# Interface mutations in a minibinder against Bradyrhizobium HybE

Target, a HybE-family [NiFe] hydrogenase assembly chaperone: MTGSAPVPAADADAAAWGELLAGSYREIGERAMRDLPIYNEALGVEAVGFRSFNDTIVGIMVTPWFMNVVMPARAAAQATSTLRIRFPAGDIEFTLSEVGHMGRIASCSLFSPMFQFADMAAARATAEAALTELMLPADSEEAVRRREPATSPIDRRNFLRGALTERRG

Starting 78-residue minibinder: DDYLFVVLNMLENILQTLLEQGGYDEEKIKKLLRKIREFIKKMRNGDDDIDEEEIEELMEELKEFLEEVQEEYERRRQ

Binder helix 1 lay across a hydrophobic target patch (Y25, I28, M33, W65, F66) and neighboring strands. Helix 3 met the target loops carrying L36–I38 and F115. All structures and outcomes were computed, so experiments might show different binding effects. Each mutant was made from, and compared with, the incumbent, the best design so far.

## 1. V6T, L11R

In helix 1, V6 touched target I28 and L11 touched target L36. The mutant ranked higher and became the incumbent. T6 kept its contact and hydrogen-bonded to the target backbone at E98 and G100, while R11 bonded to the backbone of target A32 and formed a salt bridge with D35. Either may have helped by engaging polar groups bordering the patch.

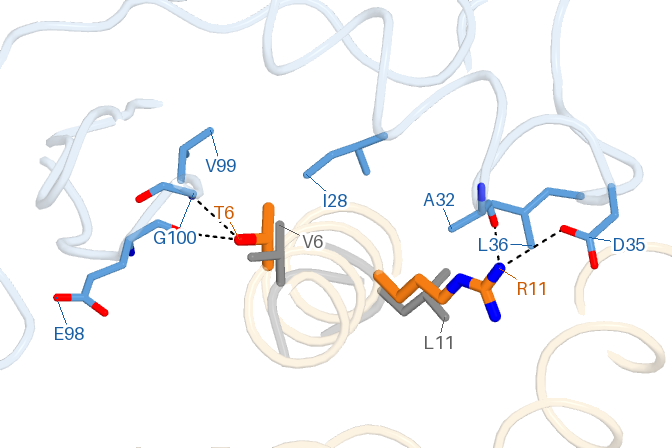
V6T and L11R (old side chains gray, new orange) beside target I28, A32, D35, E98 and G100 (blue). The close-ups each come from a single predicted structure, whose polar contacts are dashed; the text follows the consensus of the predictions, so the two can differ.

## 2. R11E, T17S, L66F

R11 paired with target D35, T17 met target S109, F111 and S112, and L66 rested on target L36–I38. These mutations were predicted to be deleterious. E11 lost the salt bridge, and S17 held only a backbone bond to target S112. Charge repulsion and reduced packing were plausible causes.

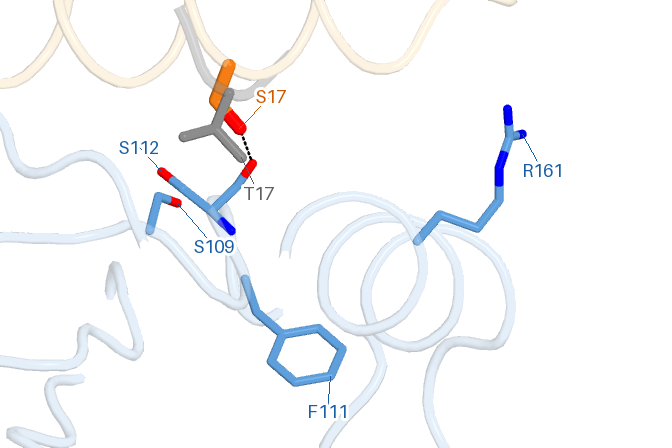
T17S beside target S109, F111 and S112.

## 3. M10Q, L66E

M10 sat in the hydrophobic patch, and L66 against target L36–I38. The pair was predicted to be neutral and was not kept. Q10 hydrogen-bonded to target W65, perhaps offsetting lost packing, while E66 still touched target P37 and I38.

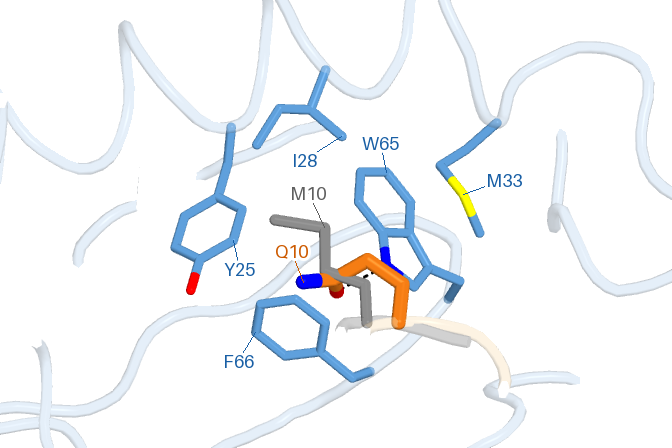
M10Q among target Y25, I28, M33 and W65.

## 4. M10I, E67Q, Q70K

M10 contacted target Y25, I28, W65 and F66. In helix 3, E67 and Q70 met target P37, with Q70 also reaching F115. Superior by the score, this mutant became the incumbent. I10 exchanged target F66 for M33, while Q67 and K70 kept their packing partners. Branched isoleucine may have fitted the patch better, although its contribution was not isolated.

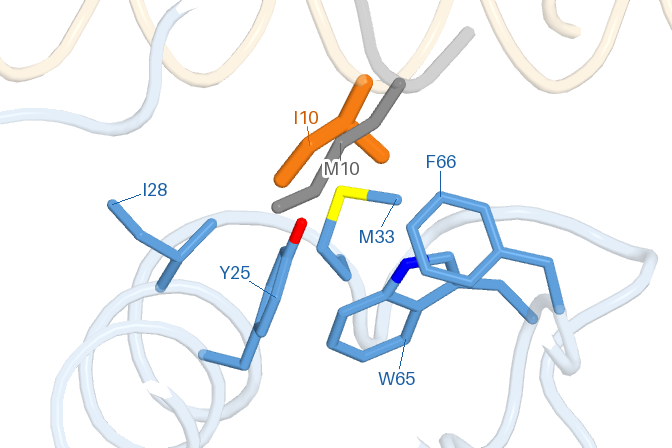
M10I among target Y25, I28, M33, W65 and F66.

## 5. F5N, T6N, Q21N

F5 leaned on target E98, while T6 and Q21 bonded to the target backbone at G100 and S112, respectively. The ranking hardly moved, and the incumbent stayed. N5 only grazed its partner, but N6 and N21 preserved both backbone bonds, which probably explained the tolerance.

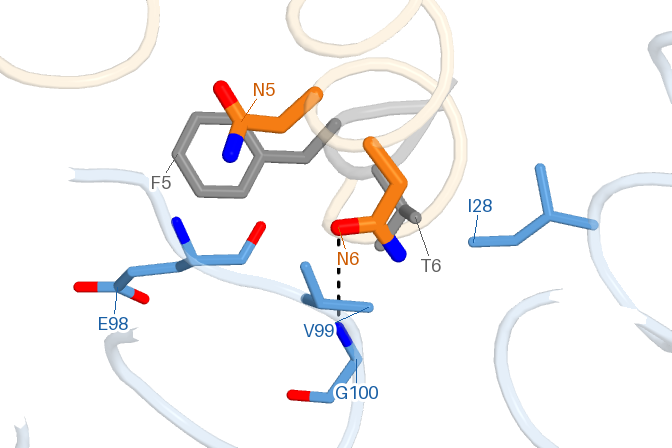
T6N and F5N beside target I28 and E98–G100.

## 6. Y3L, Y73W

Y3 contacted target R31 and A32, and Y73 lay against target F115. The calculation favored neither design. L3 gave up a backbone hydrogen bond but packed against target I28 and R31, and W73 kept the aromatic contact. Neither tyrosine appeared essential.

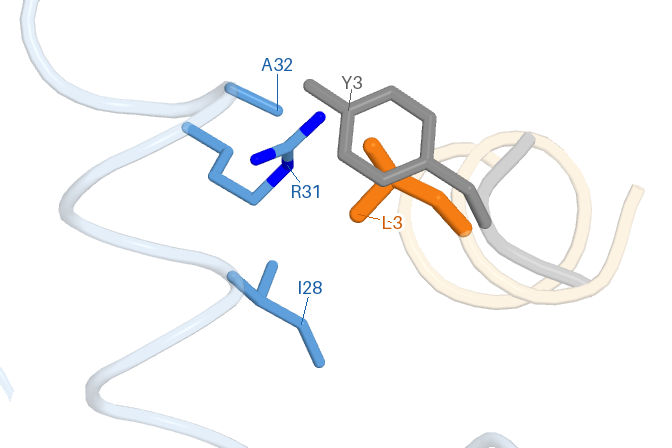
Y3L beside target I28, R31 and A32.

## 7. T17D, Y73W

T17 engaged target S109, F111 and S112, and Y73 touched target F115. The mutant was predicted to bind worse. D17 still bonded to target S109 but lost F111, and binder N13 lost its hydrogen bonds. Since Y73W had been tolerated in mutant 6, aspartate was the likelier cause.

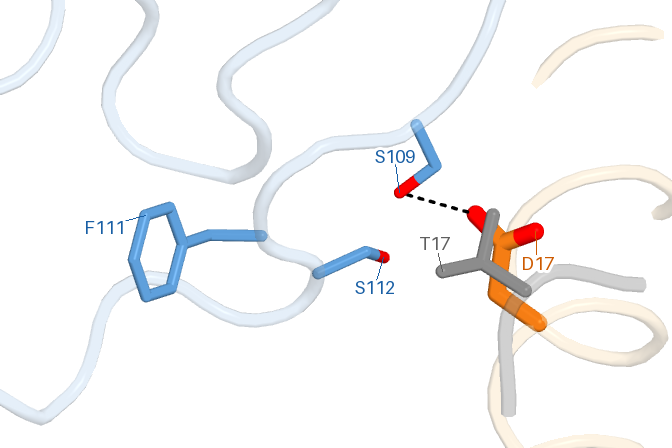
T17D beside target S109, F111 and S112.

## 8. N13G, T17D

N13 touched target F66 and hydrogen-bonded to N68 and S109, the latter also a partner of binder T17. This combination ranked lower. G13 made no stable contact, and a new salt bridge from D17 to target R161 apparently could not replace the lost interactions.

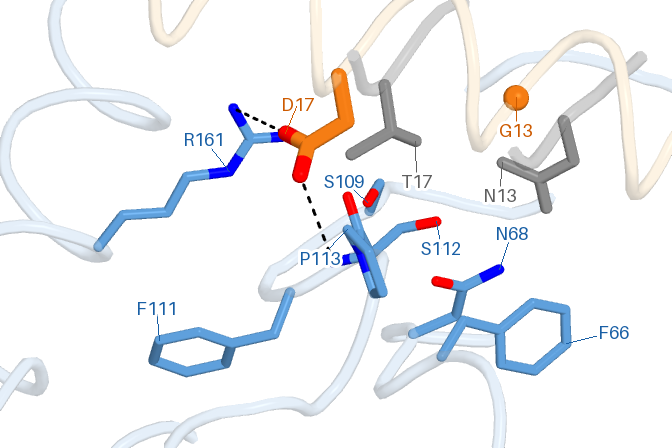
T17D and N13G with target F66, N68, S109 and R161.

## 9. V7T, I10R, Q67L

V7 grazed target I28 and A32, I10 occupied the hydrophobic patch, and Q67 touched target P37. The calculation strongly disfavored the mutant. T7 and L67 kept similar partners, but R10 left target Y25, M33 and W65 to bond with S97 and the E98 backbone. Binder T6 also lost its backbone bond, suggesting that the bulky arginine disturbed its surroundings.

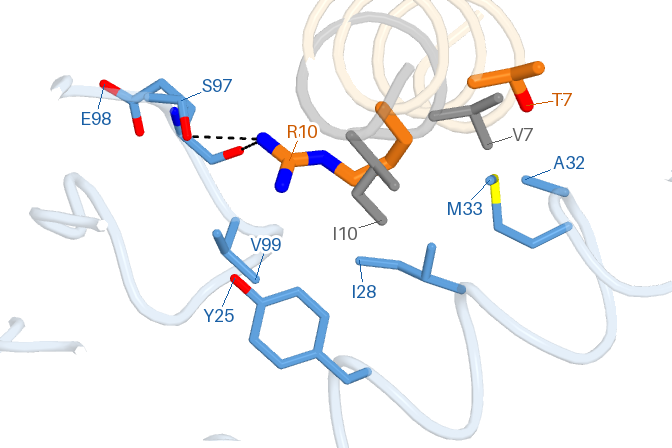
I10R and V7T with target I28, A32, S97 and E98.

## 10. I14M, K70Q, Y73F

I14 rested on target W65, while K70 and Y73 shared target F115. The mutant ranked far lower. M14 additionally reached target I38, but binder N13 lost target F66 and N68. Because Q70 and F73 retained their packing, the longer methionine was the main suspect.

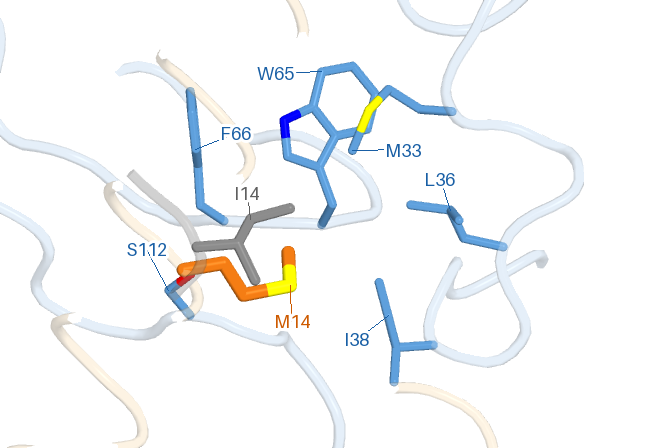
I14M beside target I38, W65 and F66.

## 11. N9H, N13D, Q21D

N9 brushed target S97, N13 bonded to target N68 and S109, and Q21 met target S112 and R161. The predicted effect was neutral. H9 packed against target S97 and E98, and D13, shaped like asparagine, kept target F66 and N68. D21 gained a salt bridge to target R161 as binder E20 lost one, possibly an even exchange.

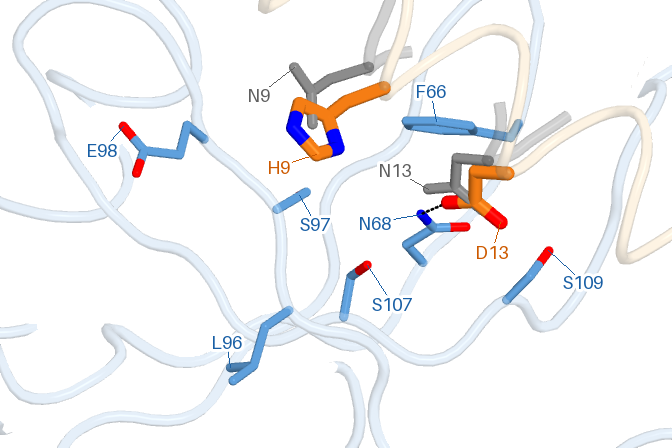
N13D and N9H with target F66, N68, S97 and E98.

## 12. L66F, Y73W

L66 covered target L36–I38, and Y73 met target F115. Mutant and incumbent ranked about equally. Both replacements kept these contacts, and W73 added target Q116. The loops seemed to accept larger rings without rewarding them.

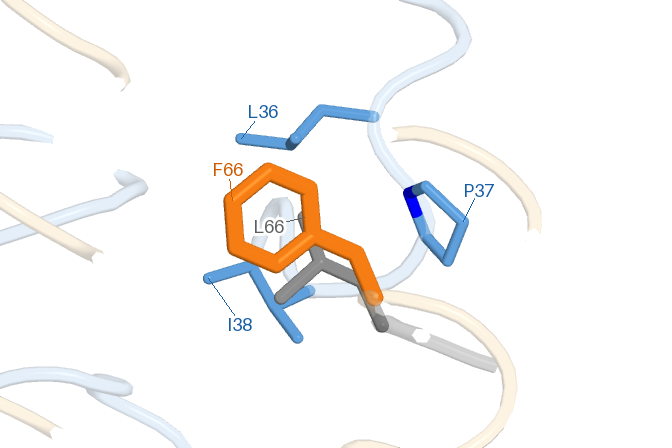
L66F against target L36, P37 and I38.

## 13. I10K, L18Y

I10 contacted target Y25, I28, M33 and W65, and L18 touched target P113. By the score, the mutant matched the incumbent. The binder shifted, with K10 retaining target I28 and M33 and bonding to the E98 backbone, and Y18 adding target S112. Lysine's flexible stem may have supplied packing while its charge reached a polar partner.

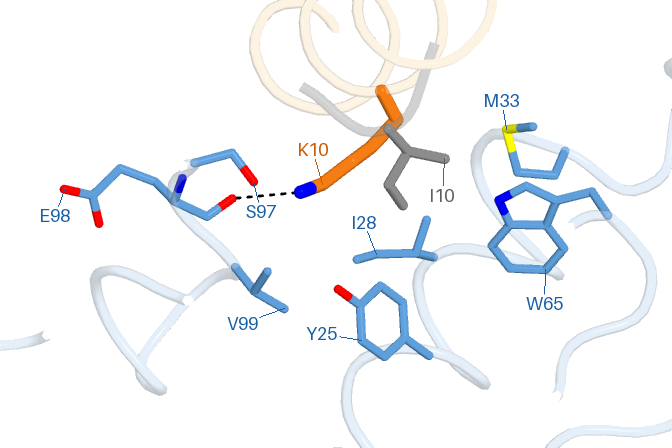
I10K among target I28, M33, W65 and E98.

## 14. D2L, T6G, N13Y

D2 had no lasting contact, T6 met target I28, V99 and G100, and N13 bonded to target N68 and S109. Predicted binding was much worse. L2 reached target G100 and H101, but G6 made little contact. Y13 spread toward target T95 and S107, while binder T17 lost target S109. Both tyrosine's bulk and glycine's poor helix propensity could have contributed.

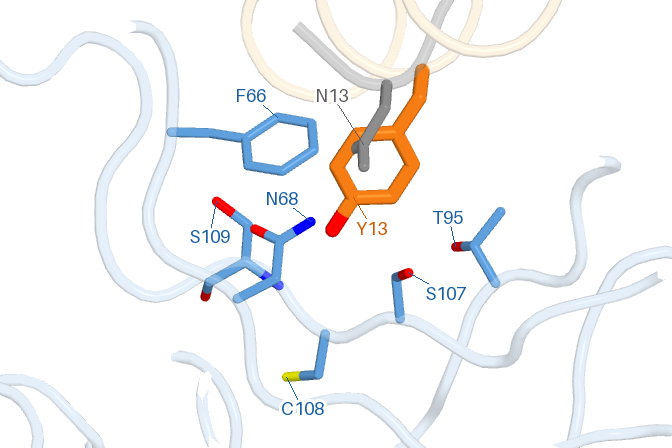
N13Y beside target F66, N68, T95 and S107.

## 15. N13T, E20Q, V69M

N13 bonded to target N68 and S109, E20 paired with target R157 and R161, and V69 touched target F115. The result was far inferior by the score. Although M69 added target P113, T13 lost the hydrogen bonds and Q20 the salt bridges. These polar losses probably dominated.

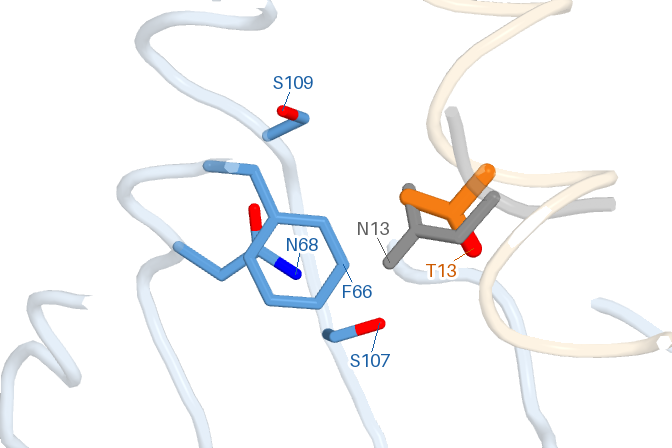
N13T beside target F66, N68 and S109.

## 16. N13W, K63W

N13 engaged target F66, N68 and S109, and K63 formed a salt bridge with target D35. The double tryptophan was disfavored by the calculation. W13 packed broadly but made no hydrogen bonds, and W63 traded the salt bridge for a backbone bond. Added surface seemed a poor substitute for the original polar pairings.

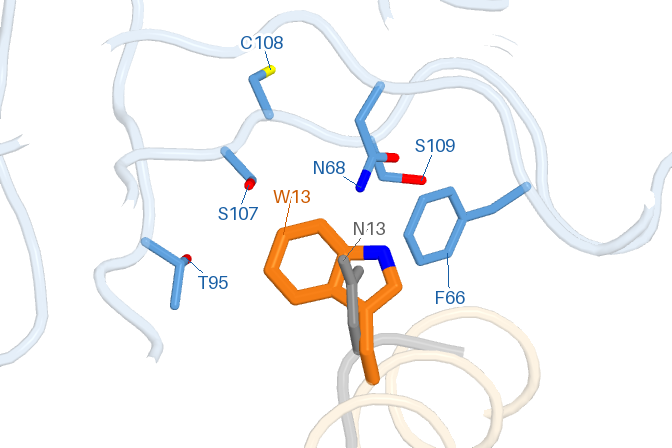
N13W beside target F66, N68, T95 and S107–S109.

## 17. I14L, K70F

I14 touched target W65, and K70 lay on target P37 and F115. The pair was predicted to be strongly deleterious. F70 kept its partners, but L14 moved from target W65 to I38, and binder N13 lost its contacts. As in mutant 10, side-chain shape at position 14 may have determined how its neighbor sat.

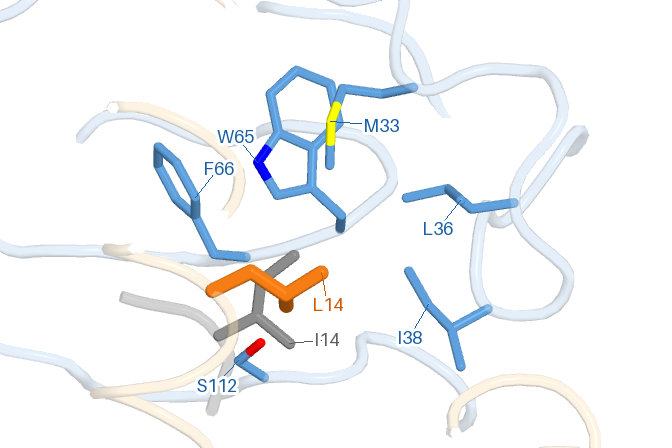
I14L beside target I38, W65 and F66.

## Final design and target preferences

The best design was mutant 4, which carried V6T, L11R, M10I, E67Q and Q70K and ranked far higher than the start.

Final sequence: DDYLFTVLNIRENILQTLLEQGGYDEEKIKKLLRKIREFIKKMRNGDDDIDEEEIEELMEELKEFLQEVKEEYERRRQ

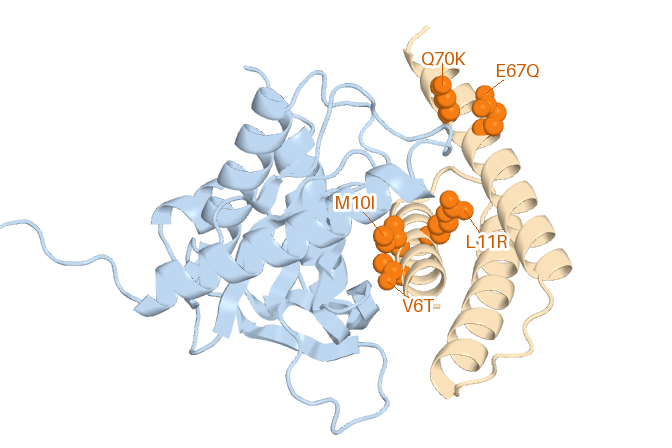
The final complex, with the target pale blue, the binder pale orange and side chains differing from the start as orange spheres.

Mutations always came in groups, so preferences at single positions remained inferences. In binder helix 1, the predictions favored a small polar residue at 6 to bond with the target G100 backbone, isoleucines at 10 and 14 against target W65, and arginine at 11 near target A32. They also favored asparagine or aspartate at 13 facing target N68, threonine at 17 beside target S109 and F111, and an acidic residue at 20 or 21 near target R161. Helix 3 covered target L36–I38 and F115 more permissively, accepting several side chains at 66 and 73.

The calculation disfavored mutants with glycine at 6, glutamate at 11, glycine, threonine or large aromatics at 13, leucine or methionine at 14, and serine or aspartate at 17. Position 10 tolerated glutamine and lysine in the combinations tried, whereas arginine accompanied a large predicted loss.